# Lecture Notes: An Antibody Fv Against a TalC/MipB-Family Fructose-6-Phosphate Aldolase

The target is a bacterial fructose-6-phosphate aldolase of the TalC/MipB family. The binder is an antibody Fv, with heavy-chain residues marked H: and light-chain residues L:, each chain numbered sequentially as shown.

Target sequence: MHTLASQGIKTNVTLIFSVAQGLMAAKSGATYISPFVGQLDDGGNEGLKLIRDLRTVMDNYGFSTEIIASSLRTIKDVEEVAIASSHIAAIPEALIPSLWEHALTTEGIAQYTRDWGNMNGPT

Starting design, the first baseline: VH: QVQLQQPGSELVRPGASVKLSCKASGYDFKLSYTHWVKQRPGQGLEWIGNIFPYDRSTNYNEKFKRKATLTVDTSSNTAYMELSSLTSEDSAVYFCTVYGLSYWGQGTSVTVSS VL: DVVMTQTPLSLPVSLGDQASISCRSSQSVESDYGINYLHWYLQKPGQSPKLLIYKADYLDSGVPDRFSGSGSGTDFTLKISRVEAEDLGVYFCSQSFNGSFTFGGGTKLEIK

Structure prediction before any mutation:
């Protein structure tokens, strides 16, 4: 990870399920980390808490690593991860029409989400 | 089309063990928790535990930690639960379920008979 | 452990009636972000449970809009505006907060 970042290569460390995993990826120079909210919720592990805790760690350490909240299932999930201060939300294509009908304050998230929605595997 | 296939019934002797299967299809088995739930007639539903096949991590209801062992075979997309030291209290229907208990197998009826 | 208590245990109705089922948890199942990890299931005889409502008030796909959920924290309600024959069975609430899963004891919705 450090070697790729030192060469200016942007990286996304996916399948983040814990603060420790996110911290290790950020210390290794990851450009993005992708926590999987839906899978955490399915296991009873509150995915929004991970988003908030990762953001706190990124801010406390001054990392430039950005959080891509992934495995979102509903419009409410998209709004909740934005409130929890995720930098980016990966929105499944099926949700995009419904998102367009909501407040414009989520427009910036939708822009990044369309770019990432096509590249994410487990959604 | 999430599908979870479980055998219909198992007849076992007291004191023995049984290994129940749950064959999955139609979703990403490796990146989904598989949960197991017990239902005795008239007793409601009890969560036994779960397993995450990606890293094989498990969480157990304390009541079942000494009764149930959860494993997976990712090559066949099959989850297993082994129940040990069977007694009449273990006679029940056992469900596997995924996606935060959204999709359920049909259940395996285990009968512990002397 | 989070204990889930349902009332009533049995709810006799006539078809077309409104039905209301209560679920109370021994601890809050509401996150710091206002998300209630409380879910409702219907189990018909000889069948596995079917999810009806998740996170207190979201209908699962394909569930008729005569079903609704409400409540927060420790106190939750499932309502059926006009009971149909296909709605008969046992209703369970469940919670999925903090890595544990527990179920209410069930409410049997049956014909008077």

Every structure and every binding outcome below was computed from predicted models; nothing here was measured in a laboratory.

## Light-chain loops L2 and L3

The first candidate carried the swap L:Y58W in CDR-L2. In the baseline, L:Y58 hydrogen-bonded to target K76 and packed against it. Computed binding stayed level, and the baseline was kept. The new tryptophan packed on target T74 and K76, without the hydrogen bond. Both residues are aromatic, so the broader ring contact may have made up for the lost polar one.

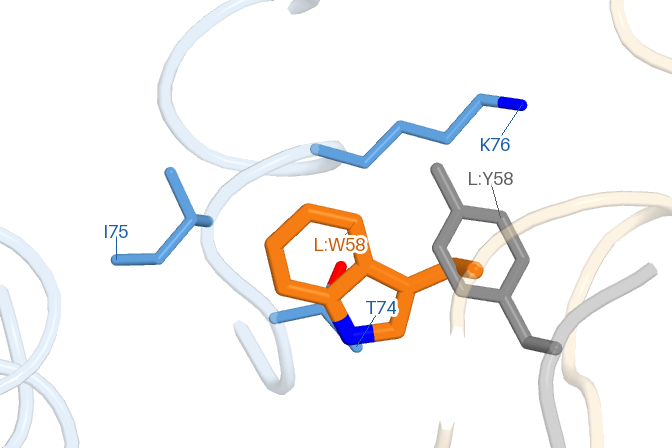
Close-up of L:Y58W, with the old side chain in gray, the new one in orange, and target residues T74, I75 and K76 in blue. In every panel, a dashed line is a polar contact in that particular model; the text follows the consensus of the predictions, so the two can differ.

The next candidate moved to CDR-L3 with L:G99T. The glycine's contribution was a backbone-to-backbone hydrogen bond with target G44. The swap was predicted to be tolerated, neither ahead nor behind, so the baseline did not change. Threonine kept the same bond, which is plausible because a backbone bond does not rely on the side chain.

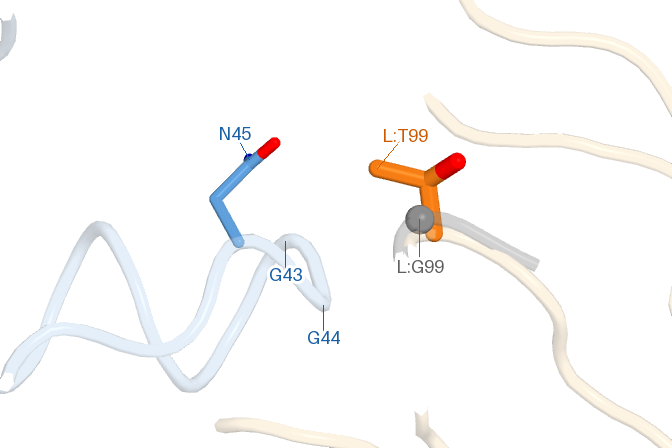
Close-up of L:G99T, with target residues G43, G44 and N45.

Two swaps in the same loop then came together: L:S96N and L:N98Y. Both original residues made only slight contact with target G44. Computed binding fell sharply, and the baseline stood. The model could not place this variant reliably, so its new contacts cannot be read. Both new side chains are larger than the old ones, and crowding near G44 is a possible cause, but the pair does not show which swap mattered.

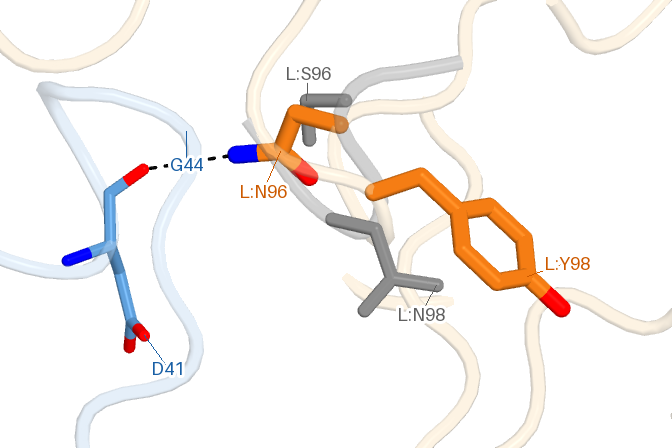
Close-up of L:S96N and L:N98Y, with target residues D41 and G44.

## Heavy-chain loops H1, H2 and H3

In CDR-H2, the candidate H:T58I replaced a threonine that had no lasting contact with the target. It came out ahead in the prediction and became the new baseline. The isoleucine had no lasting contact either. The one modelled gain was nearby, where H:Y54 now packed on target F17. The contacts do not show how residue 58 would bring this about, so the improvement is best left unexplained.

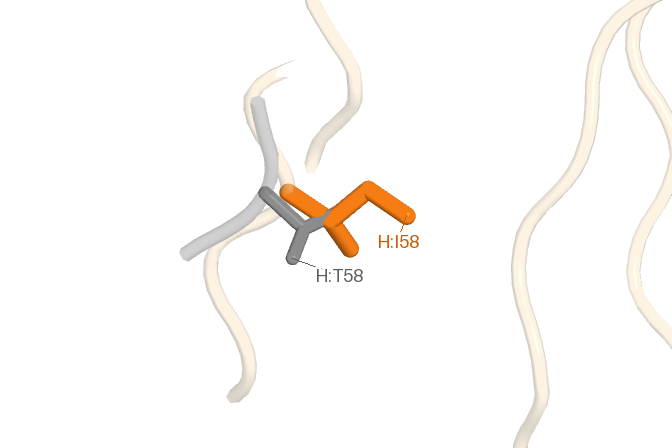
Close-up of H:T58I, where no target residue is close enough to be drawn.

The following candidate paired H:N50R, in CDR-H2, with L:S31K, in CDR-L1. H:N50 lightly touched target G43, while L:S31 hydrogen-bonded to target E46. The pair was predicted to be severely damaging, and the baseline was retained. Again the variant had no dependable modelled position. Lysine's positive charge should suit E46, so the much bulkier arginine is the likelier problem, though this pair alone cannot settle it.

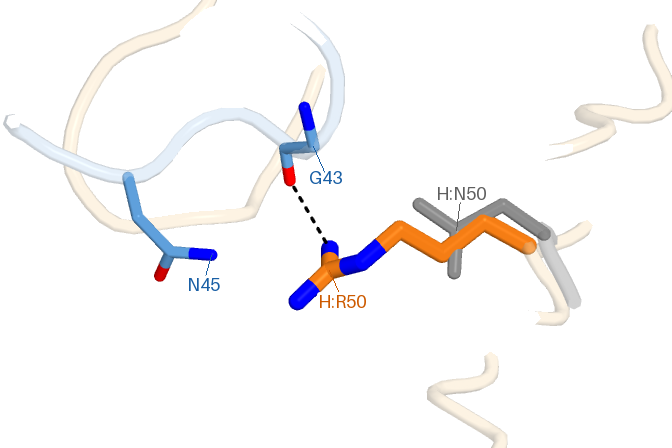
Close-up of H:N50R, with target residues G43 and N45.

Two CDR-H1 swaps came next, H:Y27E and H:L31I. H:Y27 had no steady contact with the target. H:L31 packed on target L15 and used its backbone to hydrogen-bond to target Q39. Computed binding went up, and both swaps were carried forward. H:E27 still touched nothing steadily; H:I31 kept its packing on L15 but not the backbone bond. Elsewhere, H:Y33 gained a hydrogen bond to target N45 and L:Y58 gained packing on T74, while H:F52 lost its packing on Q39. Leucine and isoleucine are alike in size and greasiness, which fits the surviving L15 contact, but the gain cannot be assigned to either swap.

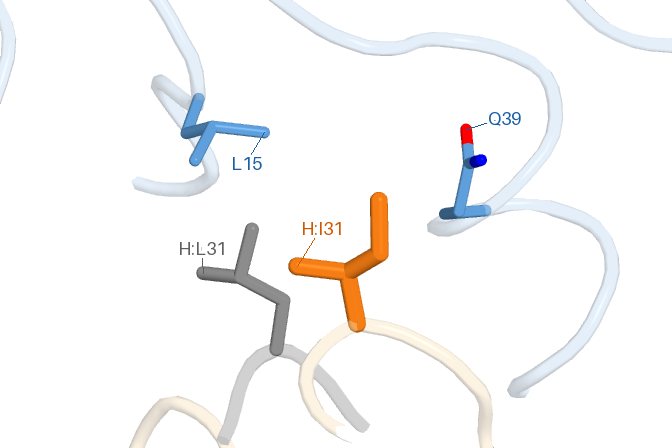
Close-up of H:L31I, with target residues L15 and Q39.

Another pair joined H:Y54F, in CDR-H2, to H:Y99D, in CDR-H3. H:Y54 packed on target L15 and F17 and hydrogen-bonded to the backbone of L15; H:Y99 made slight contact with target D42. The candidate finished level with the baseline, which remained in place. H:F54 held on to the packing and lost the hydrogen bond, while H:D99 put a negative charge near the negative D42. L:I35 also gained packing on target L48. The likely reading is that the aromatic ring matters more at position 54 than its hydroxyl.

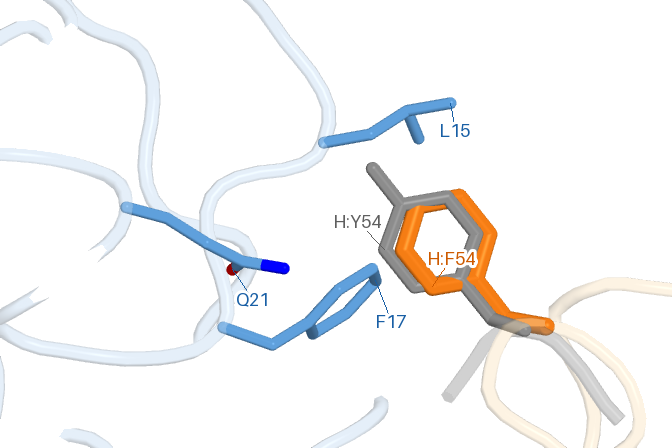
Close-up of H:Y54F, with target residues L15, F17 and Q21.

## Loop L1 and the heavy-chain loops opposite Q39 and F17

In CDR-L1, L:Y33S removed a tyrosine that packed on target L48, K49 and R52. The swap was predicted to be tolerated, with no real change, and it was not carried forward. Serine hydrogen-bonded to R52 and packed on target E80. L:I35 gained packing on L48 and K76, while L:S31 lost its hydrogen bond to E46. A small polar residue beside charged ones, together with the shifted neighbors, may have compensated for the missing ring.

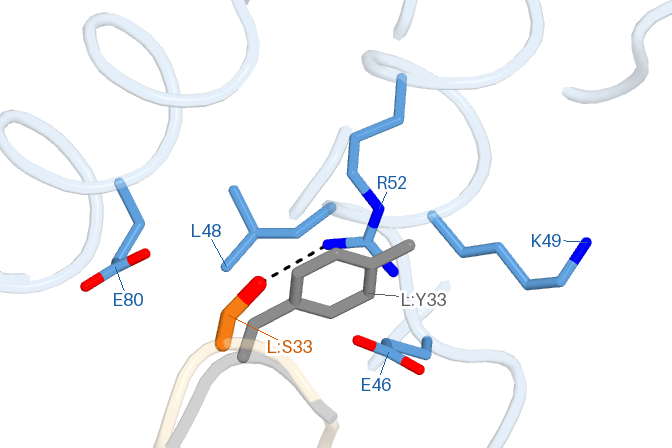
Close-up of L:Y33S, with target residues E46, L48, K49, R52 and E80.

The next candidate combined H:S32N, in CDR-H1, with H:D55L, in CDR-H2. Neither original residue had a steady contact with the target. This pair was predicted to be advantageous, and it became the baseline. H:N32 hydrogen-bonded to target Q39, and H:L55 packed on target F17. Around them, H:I31 regained its backbone bond to Q39, and H:Y33 and H:F52 both packed on Q39; L:F101 lost its packing on G44. The new contacts make chemical sense, polar with polar and greasy with greasy, but the two contributions were not separated.

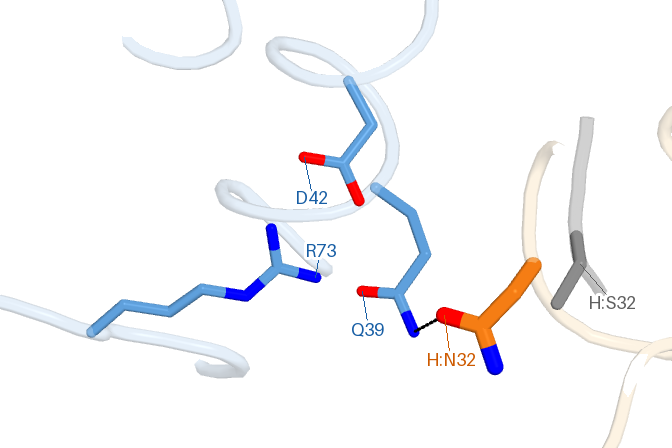
Close-up of H:S32N, with target residues Q39, D42 and R73.

Both chains changed again with H:H35R, in CDR-H1, and L:Y37E, in CDR-L1. The histidine side chain hydrogen-bonded to the backbone of target D42; the tyrosine hydrogen-bonded to target E46 and packed on it. Computed binding dropped steeply, leaving the baseline as it was. H:R35 preserved the bond to D42's backbone, but L:E37 had no steady contact. H:Y99 gained packing on target R73, while H:Y33 lost Q39, L:I35 lost L48 and L:Y58 lost T74. A glutamate facing E46 would bring like charges together, which makes L:Y37E the stronger suspect without clearing H:H35R.

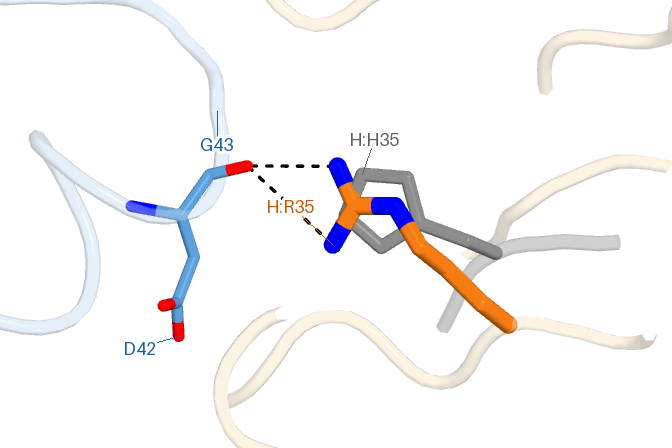
Close-up of H:H35R, with target residues D42 and G43.

## Loop L3 and the outer part of loop H1

L:N98L returned to CDR-L3. In this baseline, L:N98 formed a backbone-to-backbone hydrogen bond with target G44. The prediction put the candidate on a par with the baseline, which was kept. Leucine formed the same backbone bond, though L:Y58 lost its packing on T74. As at position 99, the main contact probably depends little on the side chain.

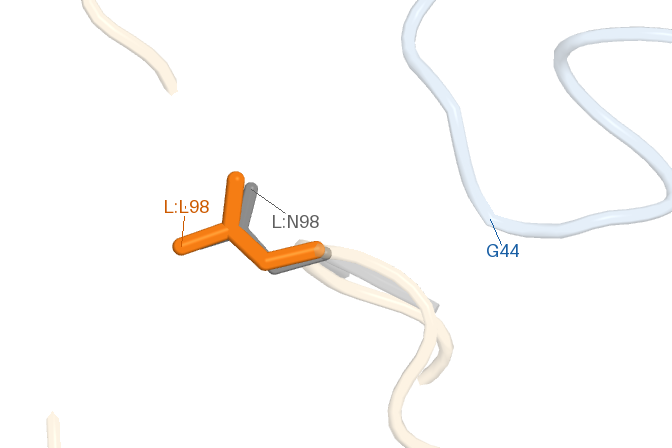
Close-up of L:N98L, with target residue G44.

H:E27Y then put back the tyrosine found at this CDR-H1 position in the starting design. H:E27 had no steady contact with the target. Computed binding barely moved, and H:E27 stayed in the baseline. The tyrosine touched nothing steadily either, although H:Y33 lost its packing on Q39. With no direct contact from either residue, a small effect is unsurprising.

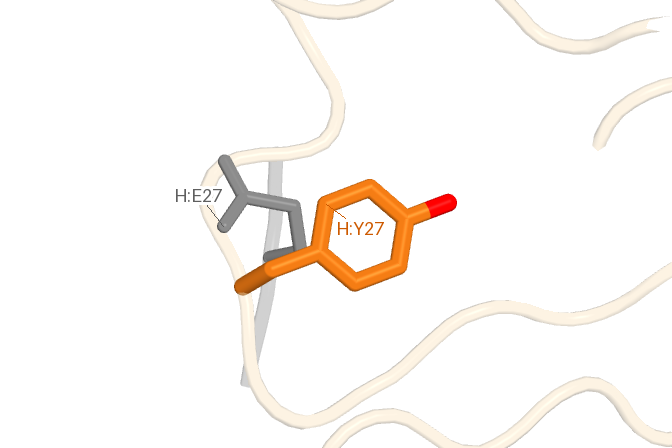
Close-up of H:E27Y, where no target residue is close enough to be drawn.

## The contacts around D42, E46 and the acidic patch

The swaps H:Y33S, in CDR-H1, and L:K55M, in CDR-L2, were tried together. H:Y33 packed on target Q39, D42 and G43. L:K55 formed salt bridges with target D41, D77 and E80. The candidate came out far behind in the prediction, so the baseline held. No trustworthy placement emerged for the variant. One swap removed an aromatic ring and the other a positive charge facing three acids; either loss could plausibly be costly, and the pair cannot divide the blame.

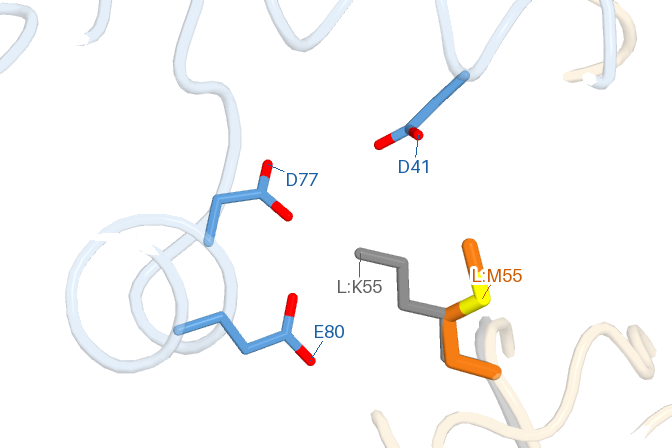
Close-up of L:K55M, the variant laid onto the earlier design's pose, with target residues D41, D77 and E80.

H:I31N was a single swap in CDR-H1, where the isoleucine's backbone hydrogen-bonded to target Q39. It was predicted to be tolerated, with no gain, and the isoleucine stayed. Asparagine kept the backbone bond and packed on target P122, while H:Y99 gained packing on R73. Retention of the backbone bond probably helps explain the small effect.

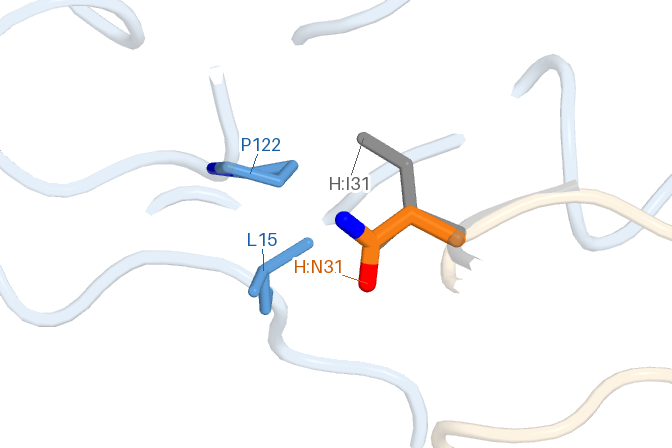
Close-up of H:I31N, with target residues L15 and P122.

The next pair was H:H35F with L:S31K. H:H35 hydrogen-bonded to D42's backbone, and L:S31 to target E46. Computed binding was about even, and neither swap was adopted. H:F35 made only slight contact with D42, whereas L:K31 packed on E46. H:Y99 gained packing on R73 and L:F101 on G44; L:Y37 lost its hydrogen bond to E46. Lysine's opposite charge to E46 may have offset some of the loss at position 35.

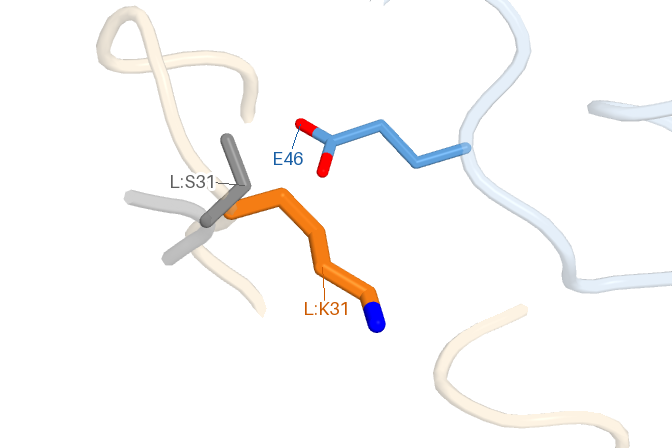
Close-up of L:S31K, with target residue E46.

H:Y33A was then joined to L:N98K. H:Y33 still packed on target Q39, D42 and G43, and L:N98 still shared a backbone-to-backbone bond with G44. The combination was predicted to be strongly damaging, and the baseline went on unchanged. H:A33 grazed G43 and L:K98 grazed G44. L:Y37 gained a hydrogen bond to D41, L:F97 packed on E46 and L:F101 on G44; against that, H:I31 lost its backbone bond to Q39, L:S31 its bond to E46, and L:Y33 its packing on E46. Alanine is too small to replace the tyrosine's ring, a likely part of the cost, though L:N98K may share it.

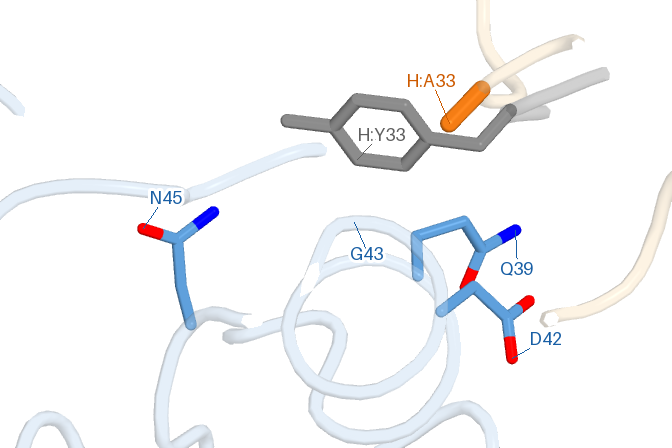
Close-up of H:Y33A, with target residues Q39, D42, G43 and N45.

## Loop H2 at F17 and loop L1 at E80

This candidate held H:L55Y, in CDR-H2, and L:I35R, in CDR-L1. H:L55 packed on target F17, and L:I35 packed on target L48 and E80. Computed binding went down plainly, though not drastically, and the baseline was kept. H:Y55 packed on L15 and hydrogen-bonded to its backbone. L:R35 formed a salt bridge with E80 but sat near the like-charged K76. L:F101 gained packing on G44, while H:Y33 lost Q39, H:Y54 lost F17 and L:Y37 lost its bond to E46. The reduced greasy contact with F17 and L48 may outweigh the new polar contacts, but the swaps were not tested apart.

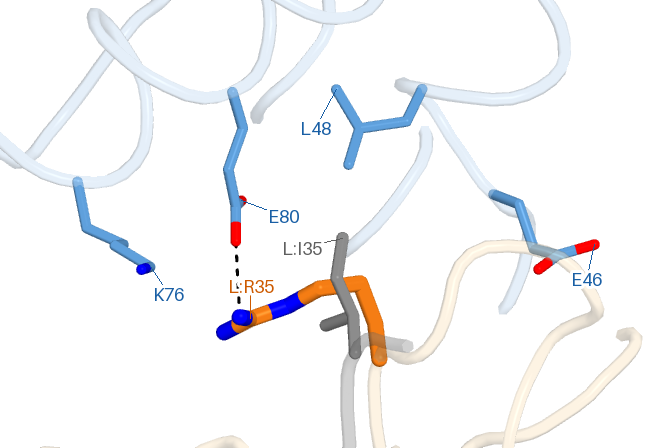
Close-up of L:I35R, with target residues E46, L48, K76 and E80.

## The complex as a whole

The overall best was the design carrying H:Y27E, H:L31I, H:S32N, H:D55L and H:T58I. It was predicted to bind far better than the starting design, and its interface was modelled with moderate confidence.

Best design: VH: QVQLQQPGSELVRPGASVKLSCKASGEDFKINYTHWVKQRPGQGLEWIGNIFPYLRSINYNEKFKRKATLTVDTSSNTAYMELSSLTSEDSAVYFCTVYGLSYWGQGTSVTVSS VL: DVVMTQTPLSLPVSLGDQASISCRSSQSVESDYGINYLHWYLQKPGQSPKLLIYKADYLDSGVPDRFSGSGSGTDFTLKISRVEAEDLGVYFCSQSFNGSFTFGGGTKLEIK

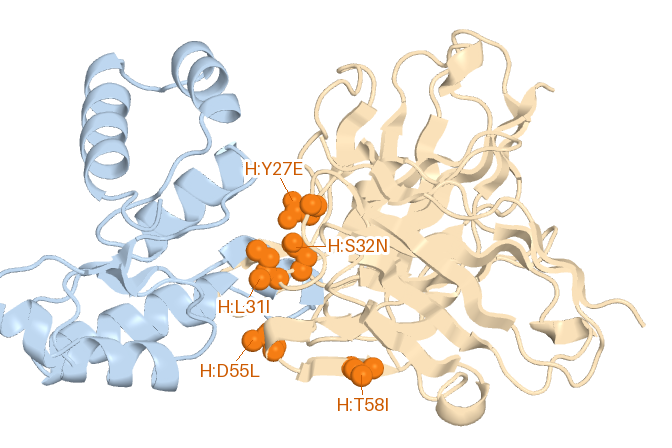
The whole final complex, with the target in pale blue, the binder in pale orange, and the side chains that differ from the start as orange spheres.

## What this target wants from a binder

The predictions favor a heavy chain that offers greasy and aromatic side chains to target L15 and F17. H:F52, H:Y54 and H:L55 do this in the best design. Phenylalanine appeared acceptable at H:54, while tyrosine at H:55 belonged to a weaker pair. At H:33, a large aromatic ring facing Q39, D42 and G43 looks important: serine and alanine each appeared in a sharply worse candidate, though always with a second swap.

On the light chain, the predictions favor a positive charge at L:55, facing D41, D77 and E80, with the caution that its only replacement was tested in a pair. Near E46, a negative charge at L:37 is best avoided, while L:31 may accept serine or lysine. A greasy residue at L:35 is the safer choice, and an aromatic one suits L:58. L:33 tolerated serine.

Around G44, backbone bonds from L:98 and L:99 do much of the work. Leucine at L:98 and threonine at L:99 were tolerated, but tyrosine and lysine at L:98 both occurred in badly weakened pairs. Arginine at H:50 deserves similar suspicion, since its partner L:S31K was later tolerated in another pair.

Some positions are more forgiving or less clear. H:31 accepted asparagine, and H:27 changed little between glutamate and tyrosine. H:35 gave mixed pairs, and the benefit of isoleucine at H:58 has no direct contact to explain it.